Variants of an antibody Fv against a KTSC domain-containing protein

Our target was a KTSC domain-containing protein: MDRTAVRSREIALIGYDENTRVLEVTFRRGGVYRFKNVPADMHHKLIHAESIGTFFSGEIKGRYDYEKIS

Our starting binder was this antibody Fv: VH: QVQLQQSGPRLVRPSQTLSLTCAISGDSITSNNVAWSWIRQSPSRGLEWLGRTSVYSFLGDDYAVSVKSRITVNPDTSRNQFTLQLNSVTPEDTALYYCARVVSDYFSDEPDLDYWGQGTLVTVSS VL: QSALTQPASVSGSPGQSITISCTGTSSEIGEYFYVSWYQQHPDKAPKVLLYEDSKRPSGVSSRFSGSKSGNTASLTISGLQAEDQADYHCSSHLLDFTWVFGGGTKLTVL

Predicted structure:
């Protein structure tokens, strides 16, 4: 899974695996989390949002099961 | 409820190793969302972060560039404590040393450096 | 090599409001960095007053407030009281989770 740095107050890195539909997020406050069953179009919208942190909080946080991996 | 209790010598001769211990109560050194840091304070430089150790946090261990070649911060999970070792000290290392807890997790709403030890004034002098 | 800039001292009278500034580069304190403020009375460890720019821990008076605009964070103390006389430190943690502190500000309450 390739991880890309983003411009966000909340998020440092985003990765996505289309085959497993896993979204990986590294947060600036800490923690690496994997969000399960995230559609590819949701990932596309996230990385192109005007505010990645706001989009994550409004559209992804609390909508998908997740696990902290680090 | 978390308490950090410091111990160690207050006088160290130049070129020796400064060693300090921070004992943790009310929390575990292995907690997932935390790291354990050393900070020092001097009149000339104010507060200065020295480094951290983290057993189960993605932060891992890291050290300030200014001391990286001389410093180690080690956990002792069996005694629920961590240590600072600073090698080859000079009078410029005279300072008030603190240990502190760092909370580092997006889903946690806790302050970053929320609990501090009582401080240990270490003088480096012949 | 990073240090945040604070005024060396400020003073105020009981009941007044004062503001302490904390300035750095965009890579030290800009929009994507979290600022904390610490109060330190003589012979005591620092105590966190604010974190994440403006959040107050439980037990910290609402007389303490924080803000950040551009590369400058501010701590405002309203209704000054004698016990507010202390040193005040700002900090920012960097992207690699290392900390940089300001030089500290001594507040005198006259």
């Amino acid at each position: 899974m390739d991880r890309t740095a983003v411009r966000s107050r909340e998020i440092a890195l985003i990765g996505y695996d289309e085959n497993t539909r896993v979204l990986e997020v590294t947060f600036r406050r800490g923690g690496v989390y994997r969000f399960k069953n995230v559609p590819a179009d949701m990932h596309h919208k996230l990385i192109h949002a005007e505010s990645i942190g706001t989009f994550f909080s409004g559209e992804i946080k609390g909508r998908y099961d997740y696990e902290k991996i680090s | 409820q978390v308490q950090l209790q410091q111990s160690g010598p207050r006088l160290v001769r130049p070129s020796q190793t400064l060693s300090l211990t921070c004992a943790i109560s009310g929390d575990s050194i292995t907690s997932n969302n935390v790291a354990w840091s050393w900070i020092r304070q001097s009149p000339s430089r104010g507060l200065e972060w020295l480094g951290r150790t983290s057993v189960y946090s993605f932060l891992g261990d890291d050290y300030a560039v200014s001391v990286k070649s001389r410093i180690t911060v080690n956990p002792d999970t069996s005694r629920n404590q961590f240590t600072l070792q600073l090698n080859s000290v000079t009078p410029e290392d005279t300072a008030l040393y603190y240990c502190a807890r760092v909370v580092s997790d997006y889903f946690s709403d806790e302050p970053d450096l929320d609990y501090w030890g009582q401080g240990t004034l270490v003088t480096v002098s012949s | 090599q990073s240090a945040l800039t604070q005024p060396a001292s400020v003073s105020g009278s009981p009941g007044q409001s004062i503001t302490i500034s904390c300035t750095g580069t965009s890579s030290e304190i800009g929009e994507y960095f979290y600022v904390s403020w610490y109060q330190q009375h003589p012979d005591k460890a620092p105590k966190v007053l604010l974190y994440e720019d403006s959040k107050r821990p439980s037990g910290v008076s609402s007389r303490f407030s924080g803000s950040k605009s551009g590369n400058t964070a501010s701590l405002t103390i309203s209704g000054l009281q004698a016990e507010d006389q202390a040193d005040y430190h700002c900090s920012s943690h960097l992207l690699d989770f290392t900390w940089v502190f300001g030089g500290g500000t001594k507040l005198t309450v006259l």

The site combined a target loop running from Arg7 to Glu10, the stretch from Phe27 to Phe35, and a surface including Phe56, Lys61 and Lys68. The heavy chain's CDR3 lay along Arg29 and Gly30, while the light chain faced a cluster of arginines. I'll mark every binder residue HC or LC, for heavy or light chain, numbering sequentially along each; unmarked residues are the target's. All the structures and outcomes here were predicted by computer, and none was measured.

The first mutant combined HC Asp105 to Glu, HC Glu110 to Asn and LC Phe97 to Gly, and it ranked lower than the start. The aspartate had paired with Lys68, the glutamate had a backbone hydrogen bond with Arg29, and the phenylalanine had rested against Arg28. The mutant could not be placed reliably, and the three effects could not be separated.

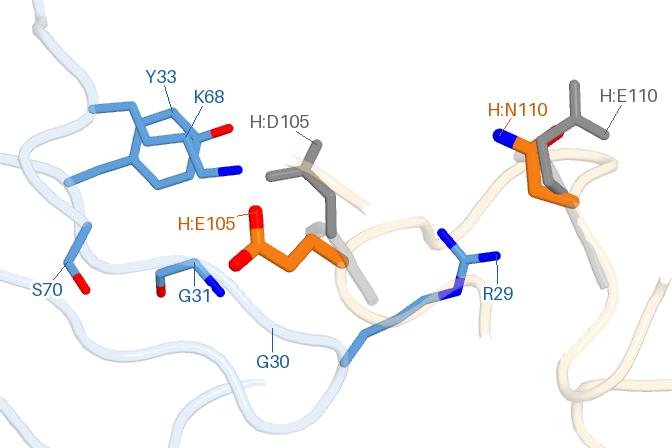
HC Asp105 to Glu and HC Glu110 to Asn are overlaid near Arg29, Tyr33 and Lys68, with old side chains gray, new ones orange and target residues blue. Each close-up shows one of several predicted models, with close polar atoms joined by dashes; the description keeps to bonds found in a majority of the models.

HC Asp112 to Tyr, on its own, ranked far lower than the parent sequence, meaning the best design so far. The aspartate had only grazed Arg29, yet the mutant had no convincing binding position. Perhaps negative charge near that arginine mattered, or the bulky ring disturbed CDR3.

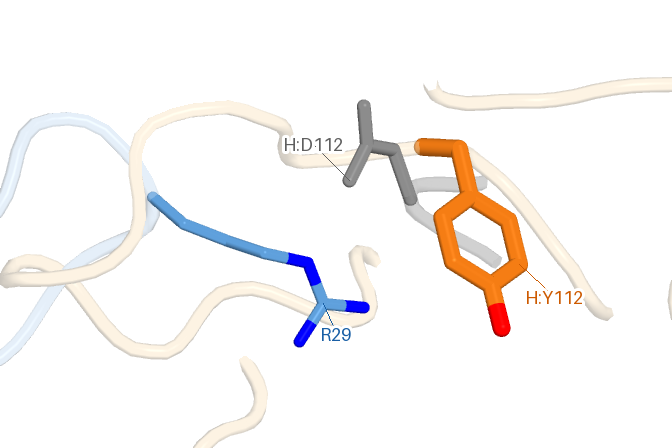
HC Asp112 to Tyr is overlaid beside Arg29.

Next came HC Tyr106 to His with LC His93 to Leu, which ranked higher and became the parent sequence. The smaller HC ring stayed against Glu10 and Phe27 and kept its backbone bond to Gly30, but gave up Phe56 and Lys61. The leucine brushed Arg28 and Arg29, where its predecessor had made no lasting contact, and LC Glu52 gained a backbone bond with Arg9. Either swap could have supplied the gain.

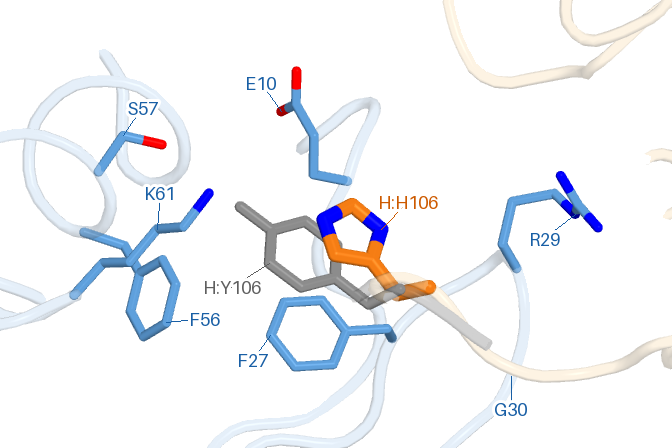
HC Tyr106 to His is shown among Glu10, Phe27, Phe56 and Lys61.

HC Ala35 to Phe ranked lower and was dropped. Neither side chain at this CDR1 position steadily touched the target, so the effect was presumably indirect. Contacts appeared around Lys68 and Ser70, but HC Asp105 lost its backbone bond with Arg29, LC Glu52 lost its bond with Arg9, and HC Phe58 left Gly30.

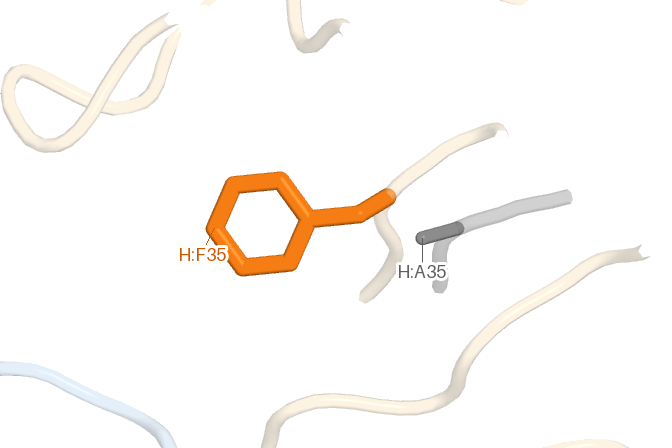
HC Ala35 to Phe is shown, with no target residue near enough to draw.

The mutant carrying LC Tyr32 to Arg, LC Phe33 to Val and LC Phe97 to Trp ranked far lower. The tyrosine had covered Arg7, Ser8 and Arg9, while the phenylalanines had contacted Arg9 and Arg28 respectively. No dependable complex emerged. Adding an arginine beside arginines plausibly caused repulsion, although the other swaps may have contributed.

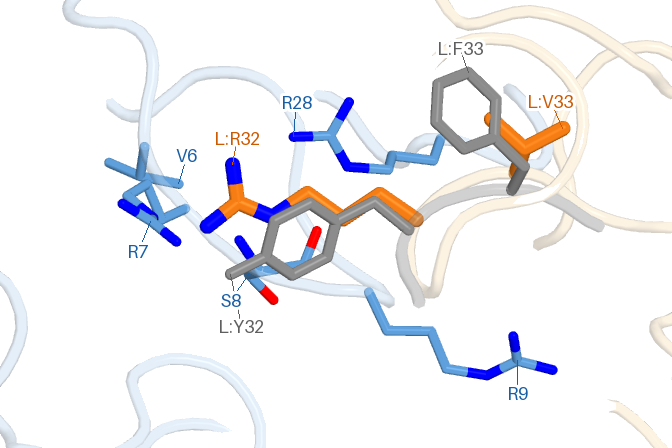
LC Tyr32 to Arg and LC Phe33 to Val are overlaid by Arg7, Ser8 and Arg9.

Together, HC Val103 to Glu, HC Phe107 to Asn and LC Leu95 to Glu ranked lower. The antibody adopted a different pose. HC Phe107 had nestled among Phe27, Tyr33, Phe56 and Lys61, whereas the asparagine hydrogen-bonded to Arg7 and the backbone of Glu50. HC position 103 lost its backbone bond with Arg29, and LC Glu95 formed a salt bridge with Arg28. That charge pair may have been poor compensation for the lost aromatic packing.

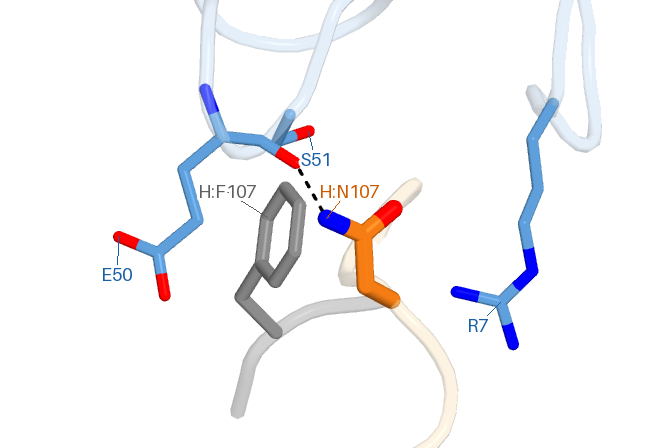
HC Phe107 to Asn is shown in the mutant's pose, near Arg7, Glu50 and Ser51.

Then HC Ser104 to Phe, HC His106 to Tyr and LC Trp99 to Ile ranked higher, and all three entered the parent sequence. The restored tyrosine kept the histidine's contacts and added packing and a hydrogen bond with Lys61. The phenylalanine only skimmed the target, like the serine before it, and LC position 99 made no steady contact either way. Elsewhere, HC Asp112 gained a salt bridge with Arg29 and HC Phe58 lost a backbone bond with Ser70. The tyrosine offered the simplest explanation, but it was not tested alone.

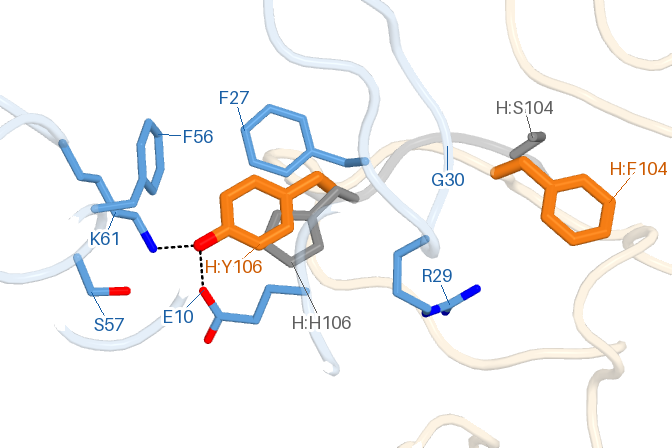
HC His106 to Tyr and HC Ser104 to Phe are shown with Glu10, Phe27, Gly30 and Lys61.

With HC Asn33 to Trp and HC Asp105 to Glu, the design ranked far lower. The asparagine had lightly touched Lys68, while the aspartate had held Arg29 through the backbone, Tyr33 by a hydrogen bond and Lys68 by a salt bridge. The mutant's placement was uncertain. Glutamate preserved the charge, so its extra length or the tryptophan's bulk may have spoiled the fit.

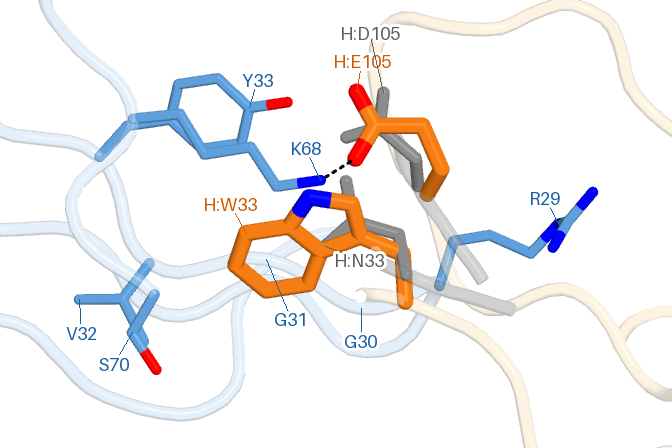
HC Asp105 to Glu and HC Asn33 to Trp are shown near Arg29, Tyr33 and Lys68.

Pairing HC Tyr106 to Ile with LC Phe33 to Lys gave a mutant that ranked far lower. One swap removed the ring lying against Glu10, Phe27 and Lys61; the other put positive charge on a residue that had a backbone bond with Arg9. Both were plausible liabilities, and there was no trustworthy pose to help distinguish them.

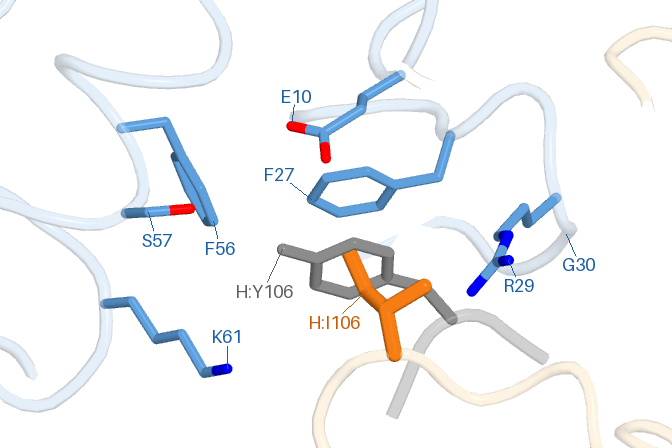
HC Tyr106 to Ile is shown among Glu10, Phe27, Phe56 and Lys61.

HC Glu110 to Val with LC Tyr34 to Phe ranked about level, so the parent sequence stayed. Valine kept the backbone bond with Arg29. The phenylalanine, lacking a hydroxyl, lost the hydrogen bond to Arg9's backbone, but still lay against Arg9 and Arg29 and now reached Arg28. LC Phe33 also lost its bond with Arg9. This suggested that the ring mattered more than its hydroxyl.

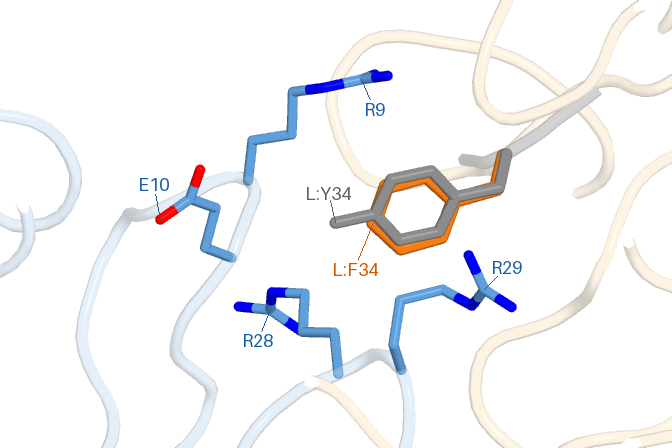
LC Tyr34 to Phe is shown with Arg9, Arg28 and Arg29.

The single swap HC Asp105 to Tyr ranked far lower. A large neutral ring replaced the small acid that had linked Tyr33 and Lys68, and no reliable binding arrangement remained. Here we could assign the loss to one position, probably through lost charge pairing, crowding or both.

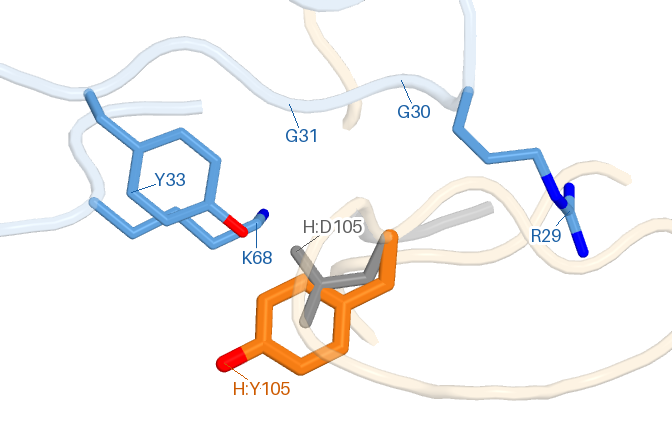
HC Asp105 to Tyr is shown beside Arg29, Tyr33 and Lys68.

HC Ala35 to Phe, tried again on the current parent sequence, ranked higher and was carried forward. It still made no steady target contact. However, HC Asn32 gained a backbone bond with Lys68, HC Phe58 settled against Ser70 and HC Phe104 against Gly30, although HC Asp112 lost its salt bridge. This time HC Asp105 kept its bond with Arg29. The same swap had hurt earlier, so the three intervening changes had apparently altered how the antibody accommodated the ring.

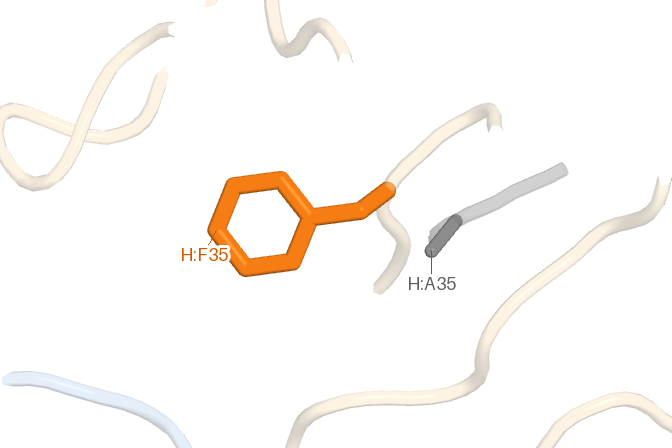
HC Ala35 to Phe is shown, with the target too distant to draw.

A mutant with HC Asn33 to Arg, HC Asp105 to Ser and LC Leu95 to Gly ranked far lower. Both HC residues had engaged Lys68, and the leucine had leaned on Arg28. The new contacts could not be read with confidence, but removing an acid and adding a base beside Lys68 was a likely cost.

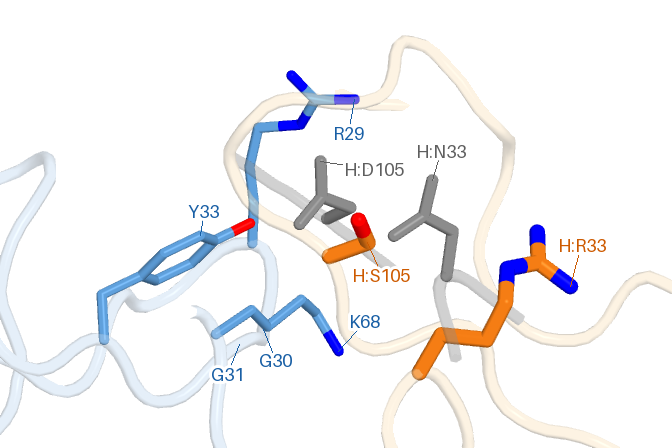
HC Asp105 to Ser and HC Asn33 to Arg are shown near Arg29, Tyr33 and Lys68.

LC Tyr32 to Asp left the ranking essentially unchanged and was not kept. The aspartate gave up packing against Arg7 and Ser8, but stayed against Arg9, hydrogen-bonded to its backbone and formed a salt bridge with Arg7. Polar attraction seemed to make up for the missing ring.

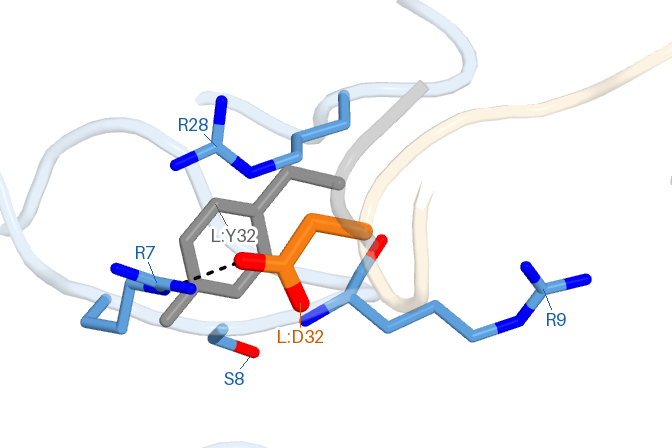
LC Tyr32 to Asp is shown with Arg7, Ser8 and Arg9.

For HC Glu110 to Asp, the ranking was lower. The shorter acid retained the backbone bond with Arg29, and HC Asp112 even regained its salt bridge there. The contacts did not explain this result.

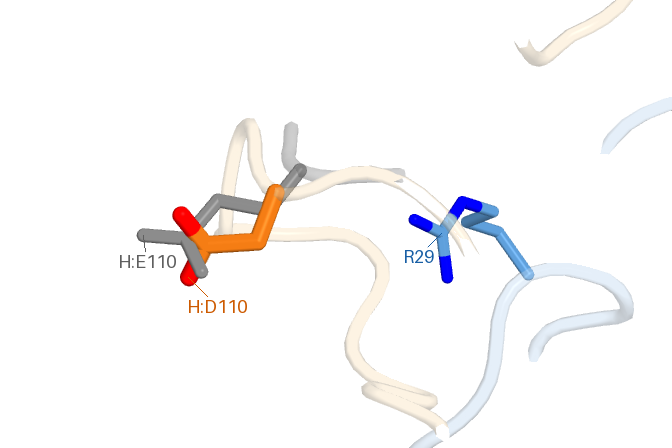
HC Glu110 to Asp is shown beside Arg29.

HC Tyr106 to Arg with HC Pro111 to Gln ranked far lower. The tyrosine had fitted among Glu10, Phe27, Phe56 and Lys61, while the proline had scarcely met Arg29. The mutant found no well-defined position. Arginine may have suited this basic neighborhood poorly, and losing proline may have loosened the loop.

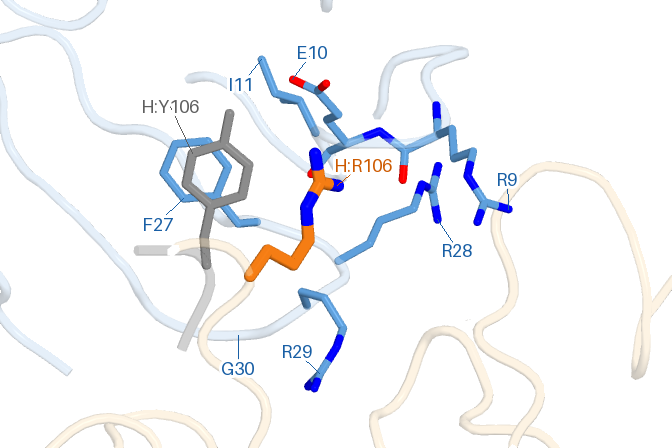
HC Tyr106 to Arg is overlaid near Arg9, Glu10, Phe27 and Arg29.

The best design therefore carried HC Ala35 to Phe, HC Ser104 to Phe, LC His93 to Leu and LC Trp99 to Ile. It ranked far higher than the start, with moderate confidence in its predicted interface.

Its sequence was: VH: QVQLQQSGPRLVRPSQTLSLTCAISGDSITSNNVFWSWIRQSPSRGLEWLGRTSVYSFLGDDYAVSVKSRITVNPDTSRNQFTLQLNSVTPEDTALYYCARVVFDYFSDEPDLDYWGQGTLVTVSS VL: QSALTQPASVSGSPGQSITISCTGTSSEIGEYFYVSWYQQHPDKAPKVLLYEDSKRPSGVSSRFSGSKSGNTASLTISGLQAEDQADYHCSSLLLDFTIVFGGGTKLTVL

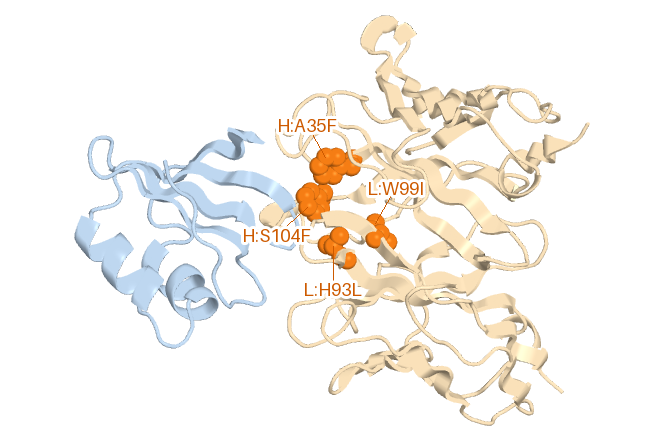
The whole final complex is shown with the target pale blue, the binder pale orange and side chains differing from the start as orange spheres.

So what did this target want? The predictions favored a heavy-chain CDR3 with its backbone bonded to Arg29 and Gly30, a short acid at HC 105 for Tyr33 and Lys68, and aromatic rings at HC 106 and HC 107 around Phe27 and Lys61. They also preferred aspartate over tyrosine at HC 112, and glutamate over aspartate at HC 110.

Against the arginines, they favored rings and acids: tyrosine or aspartate at LC 32 and an aromatic at LC 34, with LC Leu95 and LC Phe97 retained against Arg28. Mutants that replaced HC Asp105, removed either central ring or added positive charge all ranked lower, so those were the changes to avoid, though most came bundled with other swaps. Away from the contact surface, extra bulk at HC 35 helped or hurt depending on the surrounding sequence.